Biochemist: This site on an alpha/beta hydrolase from Bacteroidota mixes nonpolar side chains with lysines, acids and amides. How does a binder cover the greasy parts while satisfying the polar groups that lose their water?

The target is: MKSRLIVISDLFGFKENNWIQNYEAILNDYFEVVFYDALVLAEIKKAGKTESELHNVFVNGGLEIAINNLLNLENELVNVLGFSIGGTIGWKAGLKGLPIKRLLTVSSTRIRKETSQPNCELNLIFGEKDSNAPSNNWFQLMELNYTRIRNAAHTFYKEKEHVEIIINRLIKEN

The starting minibinder, of 81 residues, is: MSEVDEMTAEMVRFYGIDPSKRATVRRALERFARDYGGLDPDEFFSSYRRPQERRAIMHVVLKRLLRNGLLTEADVRNPRR

Predicted starting complex, target first:
Amino acid sequence: MKSRLIVISDLFGFKENNWIQNYEAILNDYFEVVFYDALVLAEIKKAGKTESELHNVFVNGGLEIAINNLLNLENELVNVLGFSIGGTIGWKAGLKGLPIKRLLTVSSTRIRKETSQPNCELNLIFGEKDSNAPSNNWFQLMELNYTRIRNAAHTFYKEKEHVEIIINRLIKEN
Amino acid sequence: MSEVDEMTAEMVRFYGIDPSKRATVRRALERFARDYGGLDPDEFFSSYRRPQERRAIMHVVLKRLLRNGLLTEADVRNPRR
């Protein structure tokens, strides 16, 4: 029986450019995959908002709403793949009791604000060009490492060429 | 049957909602589609066909209906699915 993987979107969801389809077929070979739109979880009115406005709604209450909805929707052991804000949702849900086996965060730069980590297997990926990634001091204090993608911007995970390396960090034994 | 009709039927069945409240559920789903997606409701729900995507939307919409008093606890047999 395949383990359950929940995949949590960035702050635009999955439907913009349908970038998640690059992952879906491969992930379905390894997991029972379910997708969560971060804006649906956060109960955000997406229509008519800019990126900056969406970010502000997330950080001013939307994250807490998303975490609580996720905890109501998932109550058994899961694996988590979270993109950007979606990784932050997964991280904080784990801190609040979501049972997680393996959490992979991709470009989840707001985790730099966390002082605790969920008790699960953690893999973190950041692009080299993502200036908001946690500092080396943060990684040292948290006793964590990360995978660094050379020349990659914050949104590198939307590009087909990076899909395999991201998925490998999720499926490979540590 | 339209996509929003199918979504309404699915939600009513999933939560055991009193059939007399079907129109109330439909209006809430239509509003959700316009508020969160900025789209015609049928177009919006045609792109959210994965079961768990629909379950997440149904969860959020049910919470809103109960919070706003448009459904009561007596209207919903299985509110915690």

Structural biologist: Each round mutates the incumbent, the best binder so far, and is judged against it. The structures and effects on binding are computed, so treat them as plausible estimates rather than measurements.

Biochemist: What does p.Arg55Glu do, in the binder's fourth helix?

Structural biologist: It ranks lower. Glutamate turns a like-charge encounter with target Arg4 into a salt bridge and rests against target Val34 instead of Leu73. But the binder shifts, losing hydrogen bonds to target Asp37 and Asn69, which may outweigh the new pairing.

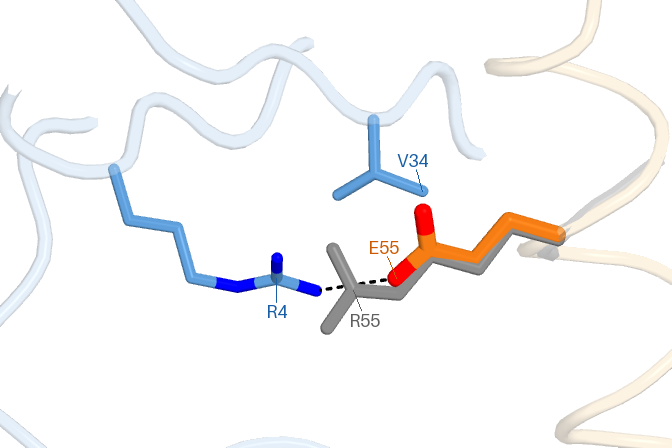
p.Arg55Glu, with the old binder overlaid on the new pose: old side chain gray, new one orange, and target Arg4 and Val34 blue. In every panel, a dashed line is a polar contact in that particular model; the text goes by what most predictions agree on, which may be fewer bonds.

Biochemist: And p.Tyr48Leu with p.Gln52Trp?

Structural biologist: The predicted effect is negative. In a binder loop, Tyr48 lies against target Lys15 and hydrogen-bonds to target Asp37; leucine only grazes the lysine. In helix four, tryptophan contacts target Val34 and Phe35 but forfeits glutamine's hydrogen bond to target Tyr36. Either loss could matter.

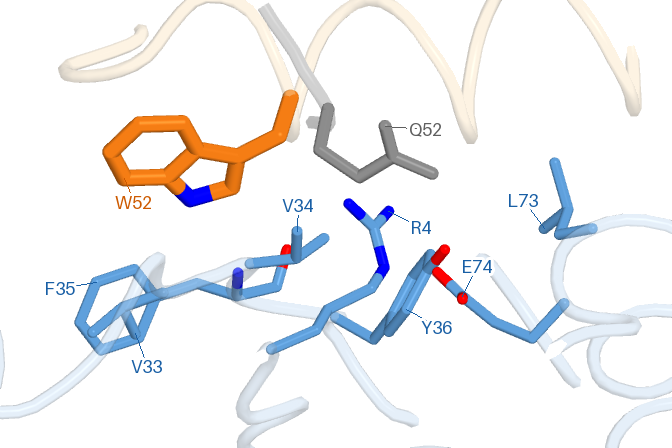
p.Gln52Trp near target Val34, Phe35 and Tyr36.

Biochemist: What about p.Tyr36Pro and p.Glu53Gly?

Structural biologist: That ranks far lower, with no reliable placement of the binder. Its own Tyr36, in helix two, only brushes the target, while its Glu53 forms a salt bridge with target Lys15. Proline and glycine both tend to weaken helices, so the fold may suffer too.

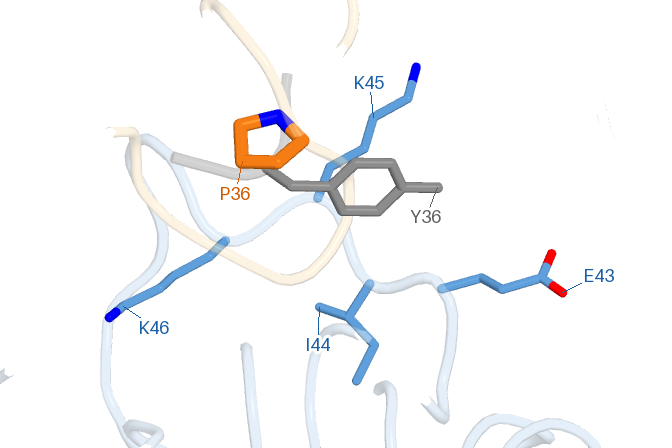
p.Tyr36Pro, overlaid on the earlier pose, near target Ile44, Lys45 and Lys46.

Biochemist: How do p.Gln52Arg and p.His59Tyr fare?

Structural biologist: They rank about level, so the incumbent stays. Arginine trades the hydrogen bond to target Tyr36 for a salt bridge with target Glu32. Tyrosine, further along helix four, still covers target Asn69, Asn72 and Leu73, its hydrogen bond switching from Asn69 to Asn72. These may be even exchanges.

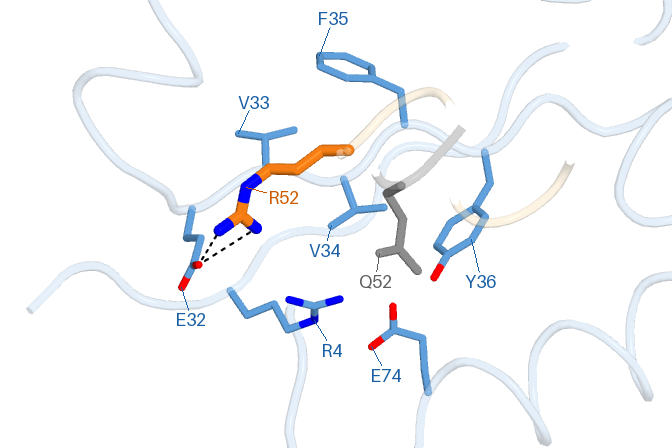
p.Gln52Arg near target Glu32, Val34 and Tyr36.

Biochemist: And p.Asp35Ser, in helix two?

Structural biologist: The predicted effect is neutral, and it is not kept. Serine still leans on target Lys45 and adds backbone hydrogen bonds with target Lys46 and Ala47, without evident benefit.

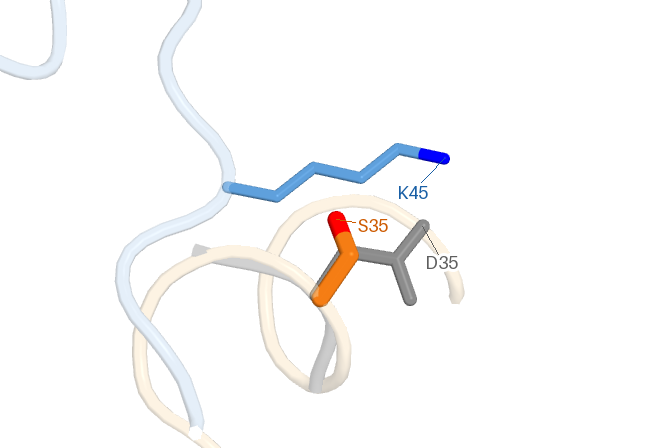
p.Asp35Ser beside target Lys45.

Biochemist: What follows from p.Tyr36Leu with p.Arg55Met?

Structural biologist: A poorer predicted binder. Leucine only skims the target, including Leu39 and Val40. Methionine removes the like charge near target Arg4, but gives up target Leu73 and finds no lasting partner. The hydrogen bond to target Asn69 from binder His59 also disappears.

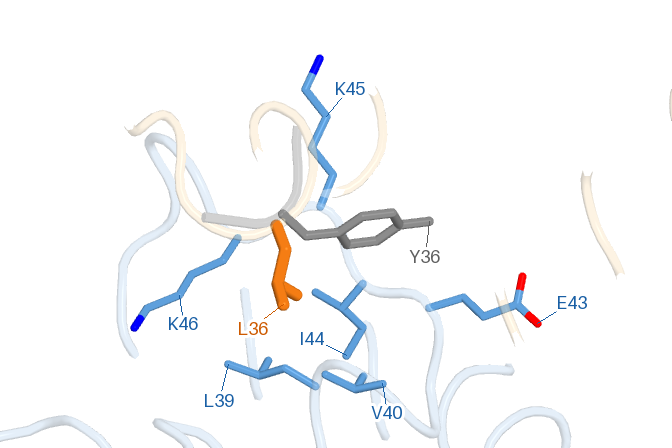
p.Tyr36Leu near target Leu39, Val40 and Lys46.

Biochemist: And p.Tyr48His with p.Lys63Asn?

Structural biologist: The pair is predicted to diminish binding. Histidine stays against target Lys15 but misses target Asp37. In helix four, the shorter, neutral asparagine loses lysine's salt bridge to target Glu43 and hydrogen bond to target Asn69. Binder Arg64 picks up that glutamate, apparently without compensating fully.

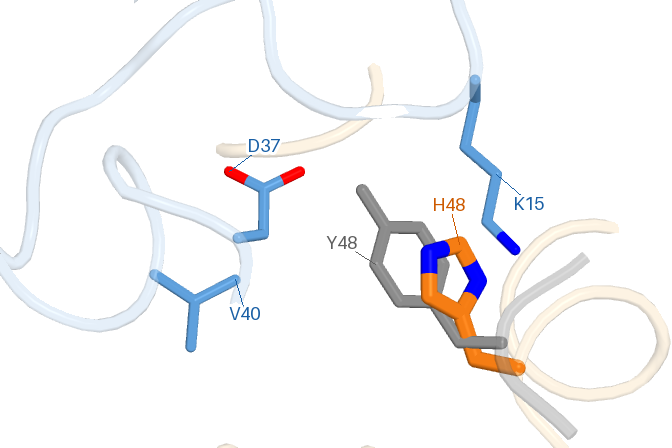
p.Tyr48His near target Lys15, Asp37 and Val40.

Biochemist: What of p.Asp35Arg and p.His59Leu?

Structural biologist: They rank lower. Arginine hardly meets target Lys45, perhaps because both are positive. Leucine leaves the target asparagines that histidine covers and makes only glancing contacts as the binder shifts.

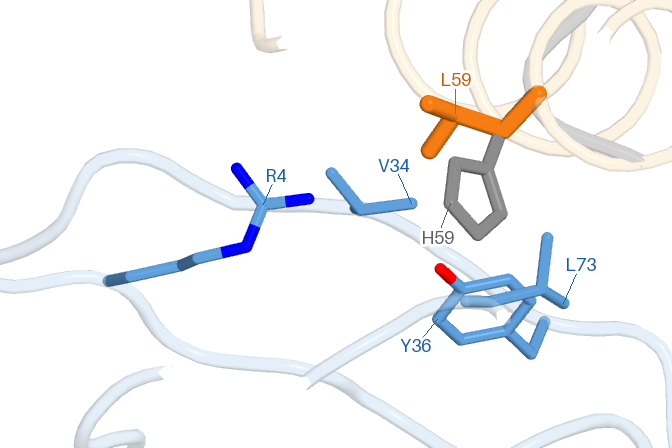
p.His59Leu, with the old binder overlaid on the new pose, near target Arg4, Val34, Tyr36 and Leu73.

Biochemist: How about p.Tyr36Trp alone?

Structural biologist: It is predicted to destabilize the complex. Where tyrosine makes scant contact, tryptophan lies against target Asp37, Leu39, Val40 and Lys46, with a backbone hydrogen bond to target Ala47. The contacts do not explain this result.

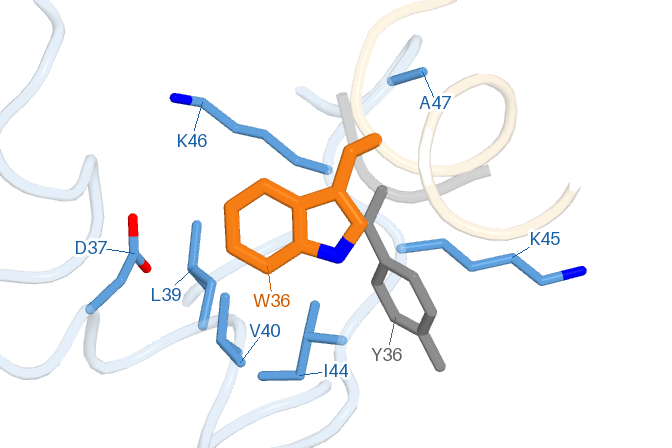
p.Tyr36Trp among target Asp37, Leu39, Val40, Lys46 and Ala47.

Biochemist: And p.Tyr36Asn?

Structural biologist: A much poorer predicted binder. Both residues merely brush target Ile44, Lys46 and Ala47, but elsewhere the hydrogen bond to target Asp37 and packing against target Asn72 vanish. Asparagine suits helices poorly, so the damage may be indirect.

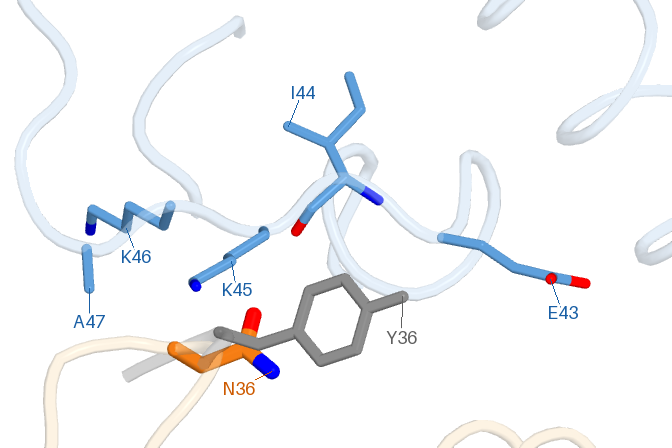
p.Tyr36Asn near target Ile44, Lys46 and Ala47.

Biochemist: What happens with p.Gln52Met and p.Glu53Gln?

Structural biologist: Their predicted effect is negative. The binder moves, and methionine leaves target Val34 and Tyr36 for Ile20, Glu24 and Phe35. The new glutamine hydrogen-bonds to the backbone of target Lys15 but, being neutral, cannot preserve the salt bridge.

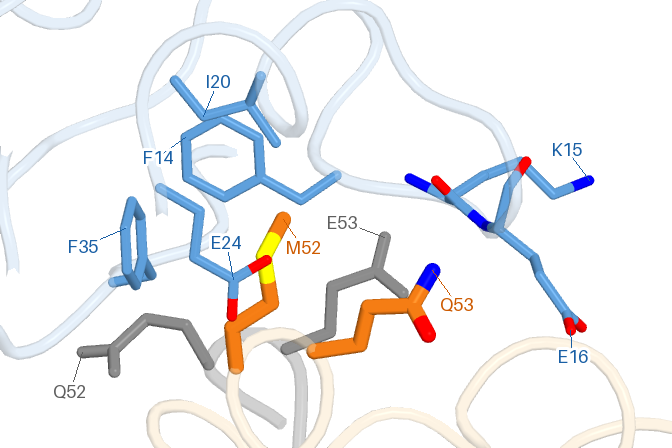
p.Gln52Met and p.Glu53Gln, with the old binder overlaid on the new pose, near target Lys15, Ile20, Glu24 and Phe35.

Biochemist: And p.Tyr48Phe with p.Val60Leu?

Structural biologist: They rank far lower. Phenylalanine lacks the hydroxyl for target Asp37 and also leaves target Lys15. In helix four, valine sits against target Val40 and Glu43, whereas leucine meets target Asn69 and Leu73 in a shifted pose. The lost anchor or the added bulk could be responsible.

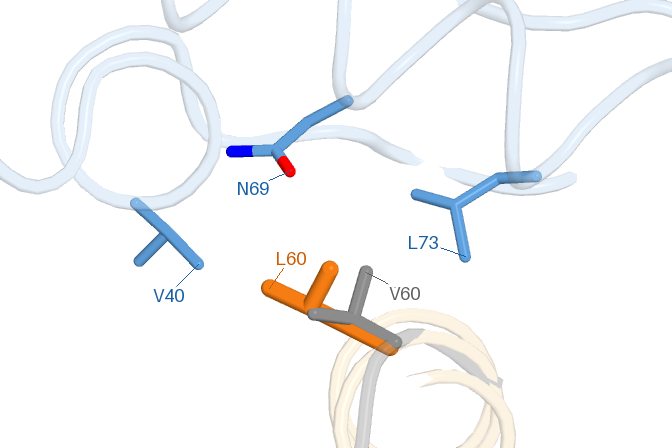
p.Val60Leu, with the old binder overlaid on the new pose, near target Val40, Asn69 and Leu73.

Biochemist: What about p.Lys63Glu and p.Arg67Val?

Structural biologist: They are predicted to diminish binding. Lysine's links to target Glu43 and Asn69 go, as does arginine's faint contact with that glutamate, and neither replacement holds a partner. Making this end of helix four more negative probably suits the target's acid poorly.

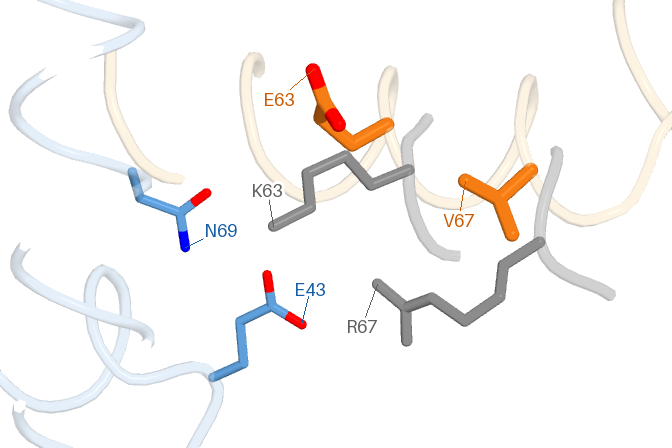
p.Lys63Glu and p.Arg67Val near target Glu43 and Asn69.

Biochemist: And p.His59Phe with p.Arg67Lys?

Structural biologist: This ranks higher and becomes the incumbent. Phenylalanine covers target Asn69, Asn72 and Leu73 without histidine's hydrogen bond, while lysine makes no lasting contact. Binder Gln52 gains a backbone hydrogen bond with target Phe35, though binder Tyr48 releases target Asp37. A less polar ring may be cheaper to bury, but neither mutation is tested alone.

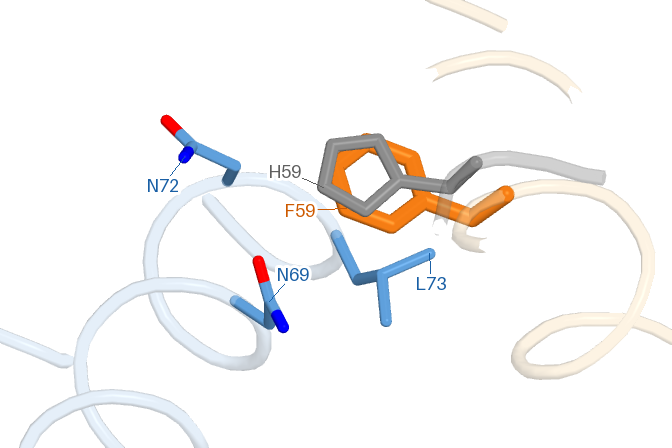
p.His59Phe against target Asn69, Asn72 and Leu73.

Biochemist: On that background, what does p.Gln52Ile do?

Structural biologist: It is predicted to destabilize the complex greatly. Isoleucine still touches target Phe35, but loses the hydrogen bonds glutamine now makes with that residue's backbone and with target Asn28. A branched, nonpolar side chain may obstruct the approach to this strand.

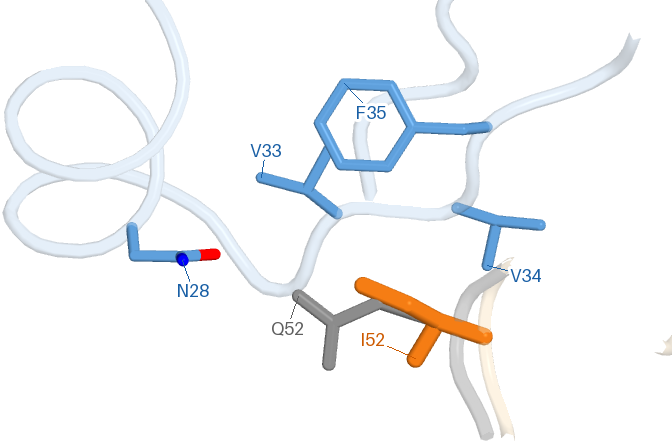
p.Gln52Ile near target Asn28, Val34 and Phe35.

Biochemist: And p.Ala56Leu, in helix four?

Structural biologist: It is predicted to boost binding and is carried forward. Alanine touches target Tyr36 and Val40; leucine keeps both and reaches target Leu41. It probably fills spare hydrophobic space, and here the gain belongs to a single mutation.

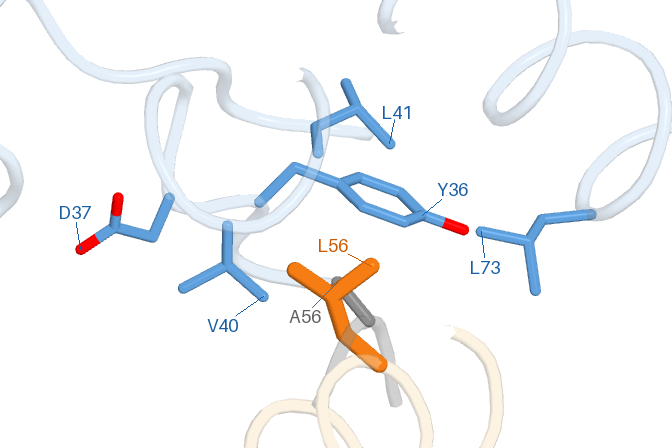
p.Ala56Leu against target Tyr36, Val40 and Leu41.

Biochemist: What about p.Tyr36Phe with p.Gln52Ser?

Structural biologist: That is a better predicted binder, and both are kept. By now binder Tyr36 lies against target Leu39, Val40 and Lys46. Phenylalanine retains those contacts and the backbone bond to target Ala47, while letting go of target Asp37. Serine stays on target Val34 and adds a hydrogen bond to the backbone of target Phe35. Their contributions cannot be separated.

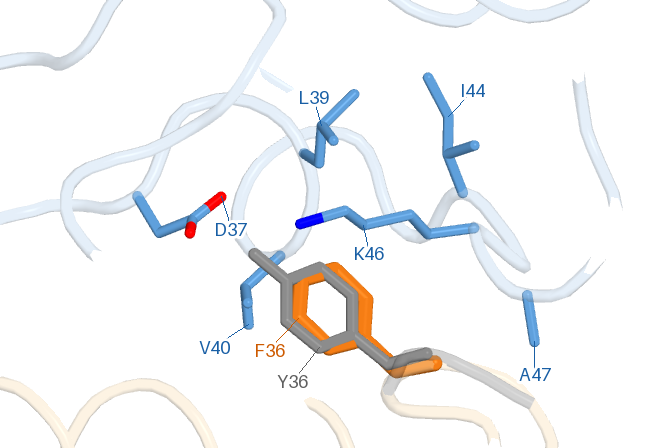
p.Tyr36Phe near target Leu39, Val40, Lys46 and Ala47.

Biochemist: Which design is best overall?

Structural biologist: That one, which ranks far higher than the start and has a confidently predicted interface. It carries p.Tyr36Phe, p.Gln52Ser, p.Ala56Leu, p.His59Phe and p.Arg67Lys.

Its sequence is: MSEVDEMTAEMVRFYGIDPSKRATVRRALERFARDFGGLDPDEFFSSYRRPSERRLIMFVVLKRLLKNGLLTEADVRNPRR

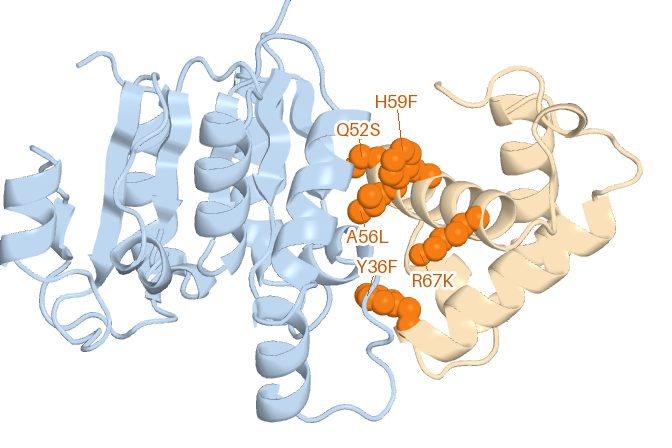
The final complex, with the target pale blue, the binder pale orange and side chains that differ from the start as orange spheres.

Biochemist: So what does this target want from a binder?

Structural biologist: The predictions favor a nonpolar center. The clearest case is binder Leu56 against target Tyr36, Val40 and Leu41, with binder Phe32, Phe36 and Val60 also gathered around that valine. They favor an aromatic ring at binder position 59 over target Asn69, Asn72 and Leu73, and a small polar residue at 52 beside the target's strand, though both choices come from paired mutations.

Around that center, the favored design holds target Lys15 with binder Ser47, Tyr48 and Glu53, target Glu24 with binder Arg50, and target Glu43 with binder Lys63. In the binder, the predictions discourage isoleucine at 52, asparagine or tryptophan at 36 and, less certainly, helix breakers or removal of the charges at 53 and 63. An extra salt bridge offers no predicted gain when it comes with a shifted pose and lost contacts elsewhere.